Designing a minibinder against a Symmachiella phage head-tail joining protein

The site on this target, a phage head-tail joining protein domain-containing protein from Symmachiella macrocystis, posed a problem of mixed chemistry. A helix displaying leucines, isoleucines and alanines lay beside strands and loops bearing acidic, basic and hydroxyl groups, and a 94-residue minibinder had to meet both surfaces. All structures here were computed rather than measured, so every effect on binding should be read as a prediction.

Target sequence: MGGDLLSTLERAARILAKAINRSSGERVEYVRDASSVLVSAVPGSTGYEHNQTNGITLRVKVRDFLITAADLVIGETLILPERGDVVRHTVCDEVLIFEVLDMGGGSHYVPSDPWGTILRVHCKQTGTEAVE

Starting binder: SPYKLVRTRQEGDRLVIDIEYDFPLRLLRRAARNLRESLRPLGFEVELDEDRRTIRFRISERRFRETFGLSPSALRAFAIILANLTGQVLQAQQ

The predicted pose of the binder on its target:
């Protein structure tokens, strides 16, 4: 009643997105430069990108992560994904390293809804580390 | 579209949202289990109708207003948001 219906619906979308991502997501470390934040991210299916360099075709694993935008807070600043950011996903004894990048579609991330409550972040696997 | 069909209705003081998807049943079972857990604190009951590939969400009008600040007249708009968010998760996991 006392507010704009659209703004109330936006708040509802944020509440839903947080709840849904928390139950369906896995904890990952989102890294920018020397800082990071632990967030819940829904890992997408693994895809492959073919990169050709000097006549050699390399297959690179790619993966989207669905991240609740409100969780991307580093140093109390709400951020948006940037090219070169890193997602670190620990699985058993390994940490899978993903770099946020632009893949074919002209953007390194896309919002999943008009308010951008969930961001679909495009990543390329660049490495693996042992858990220390 | 990450979902096939959204239906809404009000049954007394209960609001009902049915969302039909076109994903493998294994994924729908996982989704329904996870959604039941995550949405229960918000006041939702969640059921899976496997034959119709439909997840049913039920919430009282009171809880809907308390949690989201919405009246039943906004139920369909809310249901579309829910369908898109849940469908994006299912699509990512496929």
């Amino acid at each position: 009643m006392g507010g704009d219906l659209l703004s109330t619906l936006e708040r509802a979308a944020r509440i839903l997105a947080k709840a849904i991502n928390r139950s369906s997501g896995e904890r990952v470390e989102y890294v920018r430069d020397a800082s990071s934040v632990l967030v819940s991210a829904v890992p997408g299916s693994t895809g492959y990108e073919h990169n050709q360099t000097n006549g050699i075709t390399l297959r690179v694993k790619v993966r989207d992560f669905l991240i609740t935008a409100a969780d991307l807070v580093i140093g109390e600043t709400l951020i948006l994904p940037e090219r070169g950011d890193v997602v670190r996903h620990t699985v058993c004894d390994e940490v899978l390293i993903f770099e946020v990048l632009d893949m074919g579609g002209g953007s390194h991330y896309v919002p999943s809804d008009p308010w951008g409550t969930i961001l679909r972040v495009h990543c390329k696997q660049t490495g693996t580390e042992a858990v220390e | 579209s990450p979902y096939k069909l959204v239906r809404t209705r009000q049954e007394g003081d209960r609001l009902v949202i049915d969302i039909e998807y076109d994903f493998p049943l294994r994924l729908l079972r996982r989704a329904a289990r996870n959604l039941r857990e995550s949405l229960r604190p918000l006041g939702f009951e969640v059921e899976l109708d496997e034959d119709r590939r439909t997840i049913r969400f039920r919430i009282s009008e009171r809880r809907f207003r308390e949690t989201f600040g919405l009246s039943p007249s906004a139920l369909r708009a809310f249901a579309i948001i829910l369908a898109n968010l849940t469908g994006q998760v299912l699509q990512a996991q496929q």

At the start, binder Leu42, Phe68, Leu70, Ala77, Phe78, Ile81, Leu82 and Leu85 covered the target helix from Thr8 to Ile20. Farther along the binder's third helix, Gln88 hydrogen-bonded to target Arg120, and Ala92 made a backbone hydrogen bond with target Ser45. Each new design was made from the best design so far.

The first design combined F68L and F78Y and left predicted binding unchanged. Both binder positions stayed against target Ala12 but lost Leu16, which binder Leu39 picked up, perhaps in compensation. The starting design was retained.

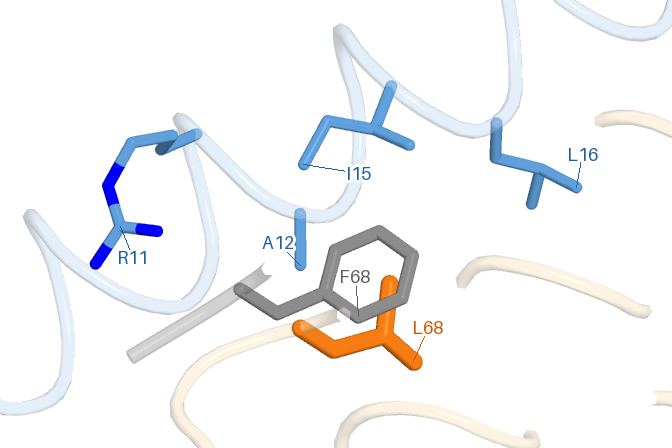
F68L beside target Ala12, Ile15 and Leu16, with the old side chain in gray, the new one in orange and target residues in blue. These views use one predicted model apiece and draw its polar contacts as dashes; some don't hold up in repeat predictions, and the text doesn't count them.

With E20R and I81V, predicted binding stayed about the same. Binder position 20, on a strand, had no steady target contact in either form. The shorter Val81 gave up target Leu9 but still met Ala13 and Trp115, suggesting that a smaller nonpolar residue could serve there.

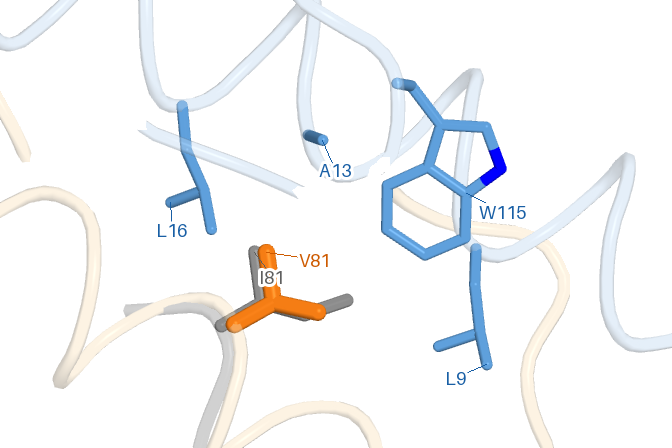
I81V with target Leu9, Ala13 and Trp115.

N34A with Q88E made no appreciable difference to predicted binding. Binder Ala34 settled against target Ser23, while Glu88 replaced the hydrogen bond to target Arg120 with a salt bridge and added a hydrogen bond to Ser112. The cost of taking water away from a carboxylate may have offset these gains.

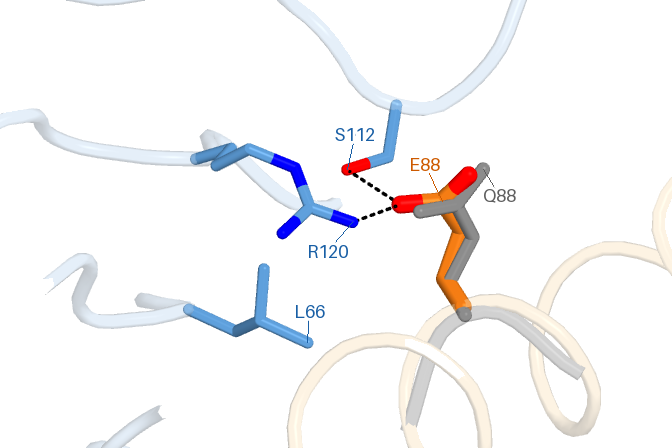
Q88E with target Leu66, Ser112 and Arg120.

F68N and L82D greatly reduced predicted binding. Both original side chains had rested on target Leu16. The binder now adopted a different pose, in which its Asn68 had no steady partner and its Asp82 paired with target Arg22. Two polar groups probably made the original hydrophobic fit unfavorable, though their effects could not be separated.

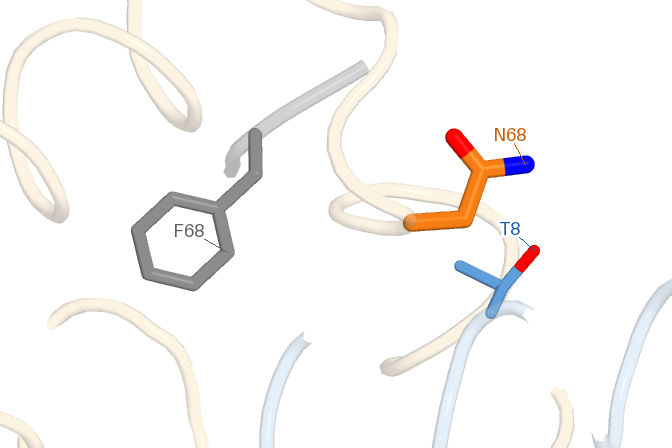
F68N and target Thr8, with the old binder laid onto the new pose.

L5G together with L85I improved predicted binding. Binder position 5 made no steady contact before or after. Binder Leu85 had touched target Leu16, Ala17, Ile20 and Ile118, whereas Ile85 sat on Ala13 and Leu16. Elsewhere, binder Leu42 reached target Ala19, and binder Gln91 and Ala92 reached target Arg120. The branched isoleucine may have seated the helix differently, but neither mutation was tested alone. Both were carried forward.

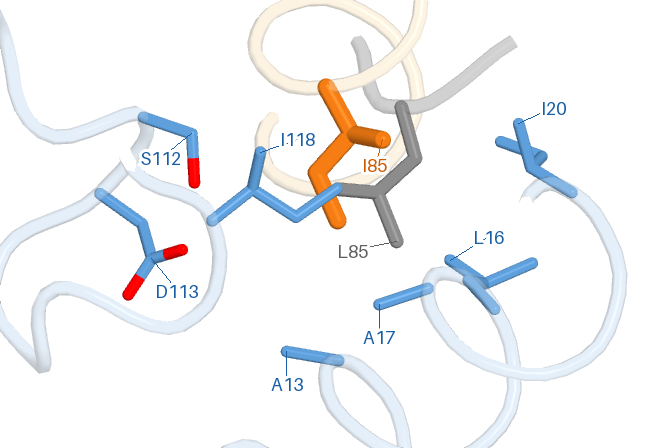
L85I among target Ala13, Leu16, Ala17, Ile20 and Ile118.

Adding L70T and F78V reduced predicted binding sharply. Binder Thr70 lost the leucine's hold on target Thr8 and Leu9, and Val78 only grazed Ala12 and Leu16, which the phenylalanine had covered. Smaller side chains probably left this stretch of the target helix poorly packed, despite new contacts from binder Thr67.

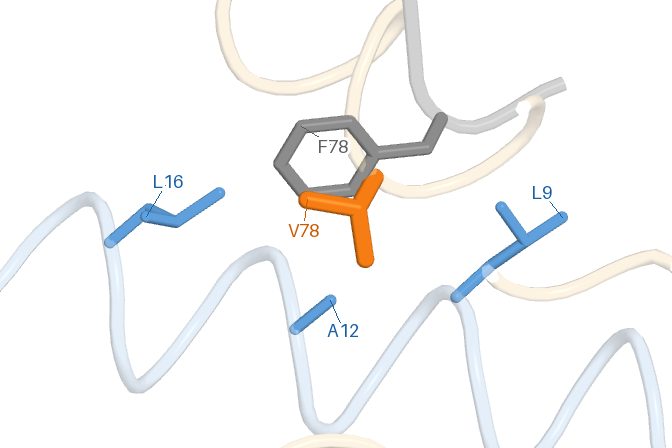
F78V facing target Leu9, Ala12 and Leu16.

In the design pairing L39M with L70T, predicted binding was reduced. Binder Met39 made firmer contact with target Leu16, but binder Phe68 lost that residue, and Thr70 touched target Thr8 without reaching Leu9. A second decline involving L70T suggested that the loop benefited from leucine's longer hydrocarbon side chain.

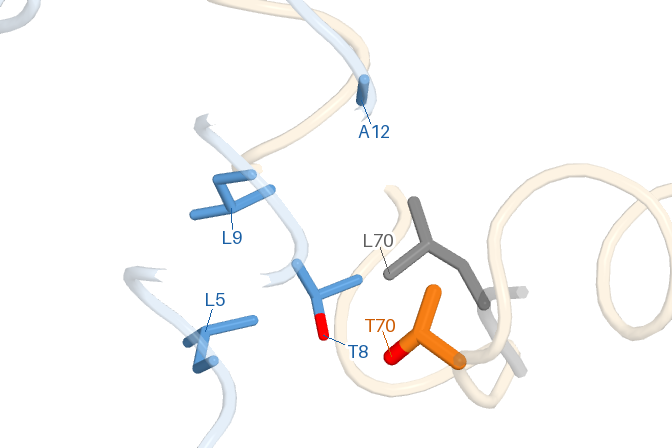
L70T near target Leu5, Thr8, Leu9 and Ala12.

L39I and Q94N reduced predicted binding. Both binder positions made only glancing contact before and after, so their own contacts explained little. The cause may have been indirect, since binder Ser38 lost its hydrogen bond to target Ser23 and binder Ile85 lost target Ala13.

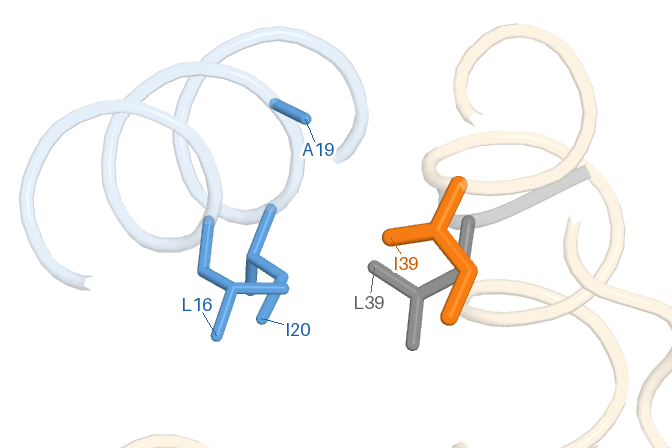
L39I beside target Leu16, Ala19 and Ile20.

After L42F and L70H, predicted binding was much reduced. Binder Phe42 kept target Ile15 but lost Ala19. Binder His70 hydrogen-bonded to target Thr8 and touched Leu5, yet gave up Leu9. Every replacement of binder Leu70 thus lost Leu9 and fared worse, although each came with a second mutation.

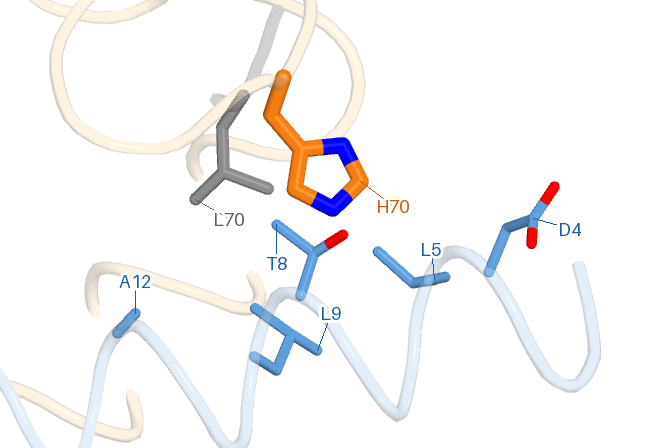
L70H with target Leu5, Thr8 and Leu9.

The combination of E61D and Q91R gave improved predicted binding. Binder position 61 had no steady target contact with either acid. Binder Arg91 lay against target Arg120 as the glutamine had, now bringing like charges close, which offered no obvious explanation. The benefit may have arisen nearby, where binder Ile85 reached target Ile118 and binder Gln93 hydrogen-bonded to the backbone of target Pro43. Both mutations joined the best design so far.

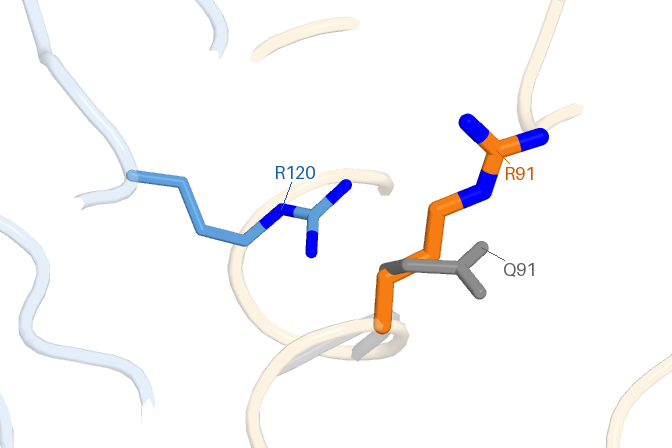
Q91R beside target Arg120.

L39H, made alone, improved predicted binding. Binder Leu39 had only brushed target Leu16 and Ala19, whereas the histidine lay against Ile20, and binder Val89 gained that partner too. Binder Leu35 let go of target Ile20, and the hydrogen bond from binder Ser38 to target Ser23 disappeared. The flat, partly polar ring may have fitted this end of the hydrophobic patch better than leucine. His39 was carried forward.

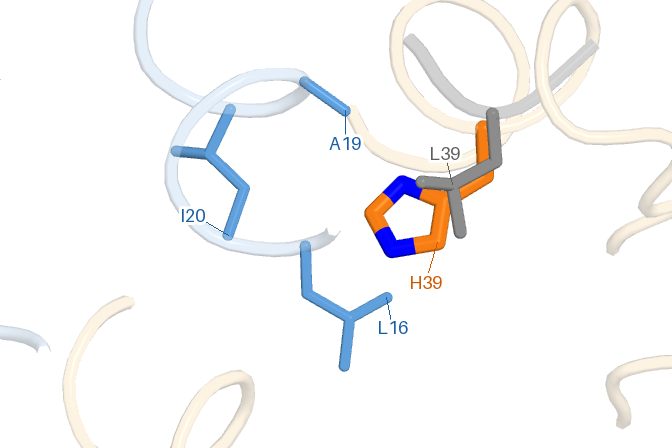
L39H with target Leu16, Ala19 and Ile20.

S38A left predicted binding essentially unchanged. Serine and alanine alike only skimmed target Ala19, Ile20 and Ser23. With its hydrogen bond already gone, the binder's hydroxyl apparently had little left to contribute.

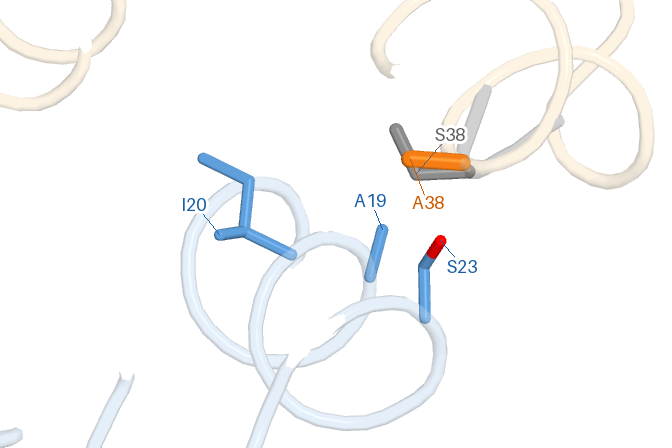
S38A near target Ala19, Ile20 and Ser23.

I81K and L82S brought a large reduction in predicted binding. Binder Lys81 kept target Ala13 and Trp115 and formed a salt bridge with Asp113, but lost Leu9. Binder Ser82 scarcely reached target Leu16, where the leucine had rested. The new charge pair seemingly could not repay the loss of nonpolar packing in the middle of the interface.

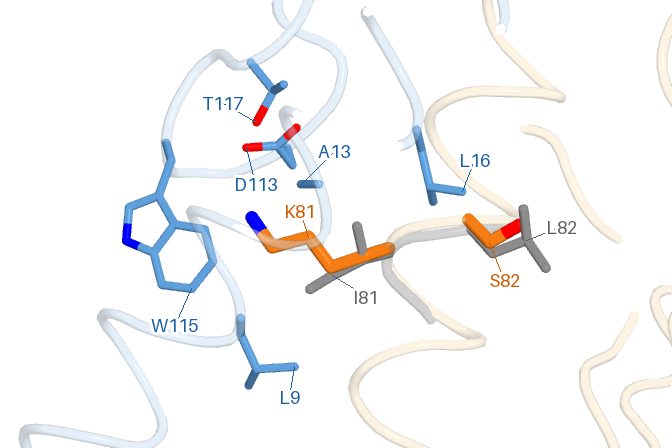
I81K and L82S with target Leu9, Ala13, Leu16, Asp113 and Trp115.

With A77F and A92G, predicted binding held level. Binder Phe77 kept target Leu9 and added Met1. Binder Gly92 lost the alanine's contact with target Leu66 but preserved the backbone hydrogen bond to Ser45, an interaction that requires no side chain.

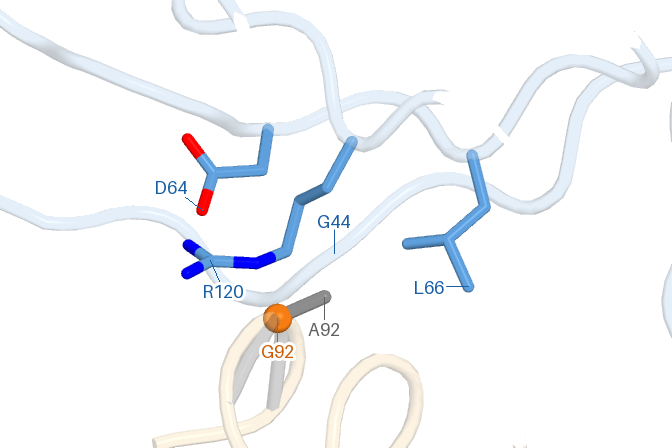
A92G near target Gly44, Asp64, Leu66 and Arg120.

The single mutation F78R greatly reduced predicted binding. Binder Phe78 had covered target Ala12 and Leu16, and with arginine the binder could not be placed reliably, so no new contacts could be read. The likely difficulty was putting a charge against a surface that offered only hydrocarbon.

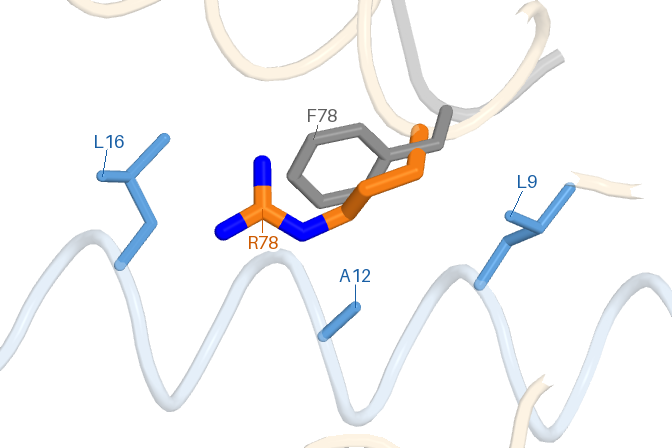
F78R with target Leu9, Ala12 and Leu16.

Q88E and A92N together left predicted binding about where it was. Binder Glu88 again formed a salt bridge with target Arg120. Binder Asn92 kept its bond to target Ser45, added one to the Val42 backbone and touched Asp64, Leu66 and Arg120. Contacts lost by binder Val89 and Gln93 may have cancelled these additions.

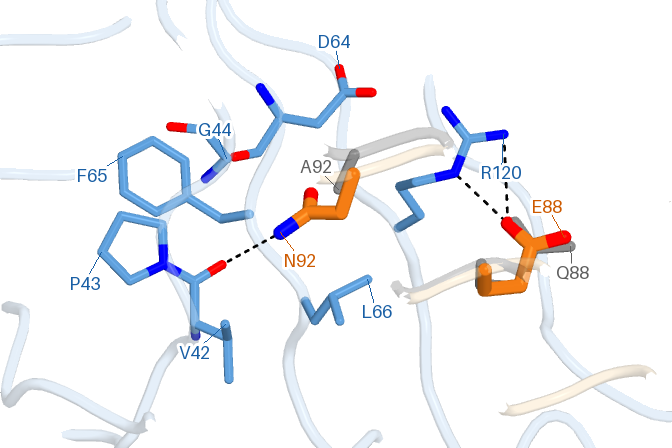
A92N and Q88E with target Val42, Asp64, Leu66 and Arg120.

A92E on its own reduced predicted binding severely. Binder Glu92 kept the backbone bond to target Ser45 and gained a salt bridge with Arg120, but came close to the negatively charged Asp64. Binder Val89 and Arg91 also lost target Leu66 and Arg120, respectively. Since neutral asparagine had been tolerated alongside Q88E, charge repulsion seemed a likelier cause than bulk alone.

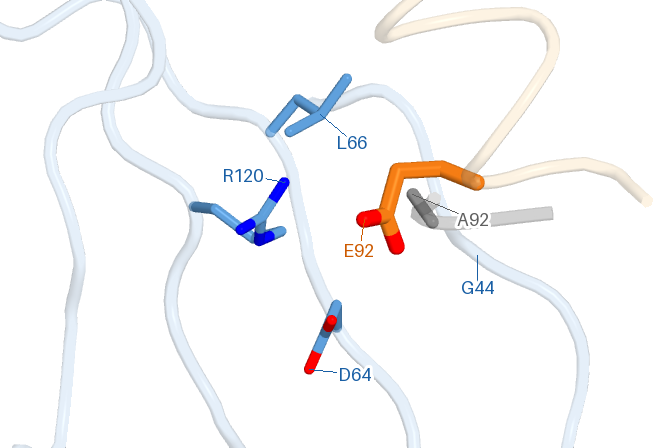
A92E among target Asp64, Leu66 and Arg120.

L42I with L82T produced no clear change in predicted binding. Binder Ile42 loosened the contact with target Ala19, and binder Thr82 did the same at target Leu16. Close packing at these positions therefore appeared dispensable, hinting that the earlier losses involving position 82 owed something to the accompanying mutations.

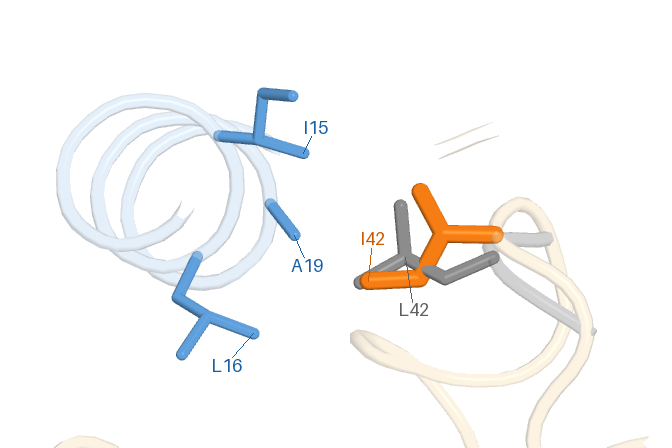
L42I beside target Ile15, Leu16 and Ala19.

For A77I and I85M, predicted binding was unchanged. Binder Ile77 met target Leu9 as alanine had. Binder Met85 extended beyond target Ala13 and Leu16 to Ala17, Ile20, Ser112 and Ile118, while binder His39 lost target Ile20 and binder Gln93 lost its bond to target Pro43. The wider reach brought no net advantage, and neither mutation was kept.

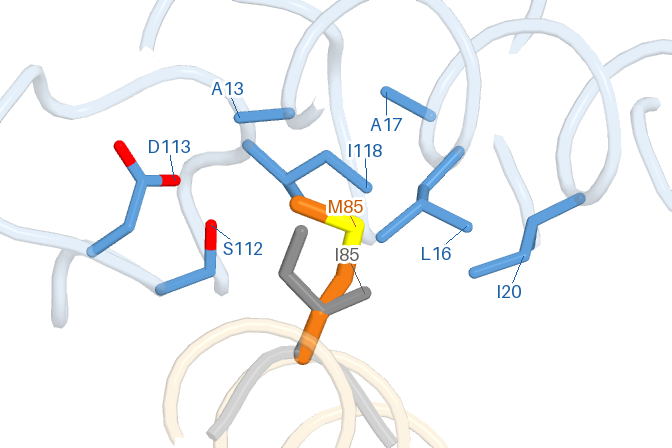
I85M among target Ala13, Leu16, Ala17, Ile20, Ser112 and Ile118.

The best design overall carried L5G, L39H, E61D, L85I and Q91R. Its predicted binding was greatly improved over the start, and its interface was modeled with confidence.

Final binder: SPYKGVRTRQEGDRLVIDIEYDFPLRLLRRAARNLRESHRPLGFEVELDEDRRTIRFRISDRRFRETFGLSPSALRAFAIILANITGQVLRAQQ

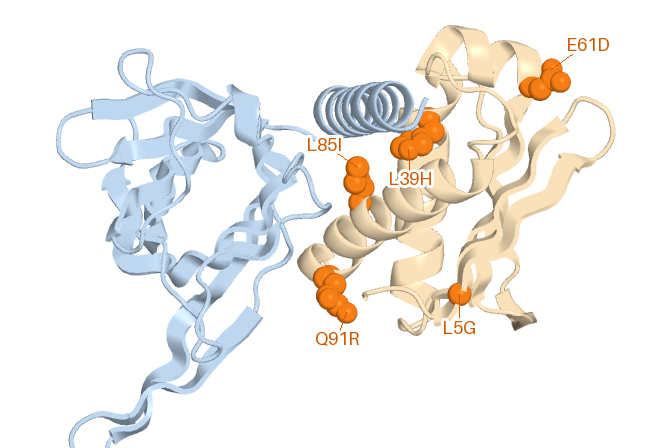
The final complex, with the target in pale blue, the binder in pale orange and side chains that differ from the start as orange spheres.

The predictions favored a hydrophobic binder face over target Leu9, Ala12, Ala13, Ile15 and Leu16. On the binder, that meant leucine at 70, an aromatic ring at 78 and nonpolar side chains at 68, 81 and 85, with more latitude at 77 and 82. Binder His39 against target Ile20 was the only improvement isolated by a single mutation, as Ile85 and Arg91 each arrived with a partner. At the polar edge, the predictions favored glutamine or glutamate at binder position 88 facing target Arg120, and an uncharged residue at 92 with its backbone bonded to target Ser45. They disfavored shrinking or charging the hydrophobic core, putting polar residues at binder position 70, and placing a carboxylate beside target Asp64. No design that added a salt bridge improved predicted binding.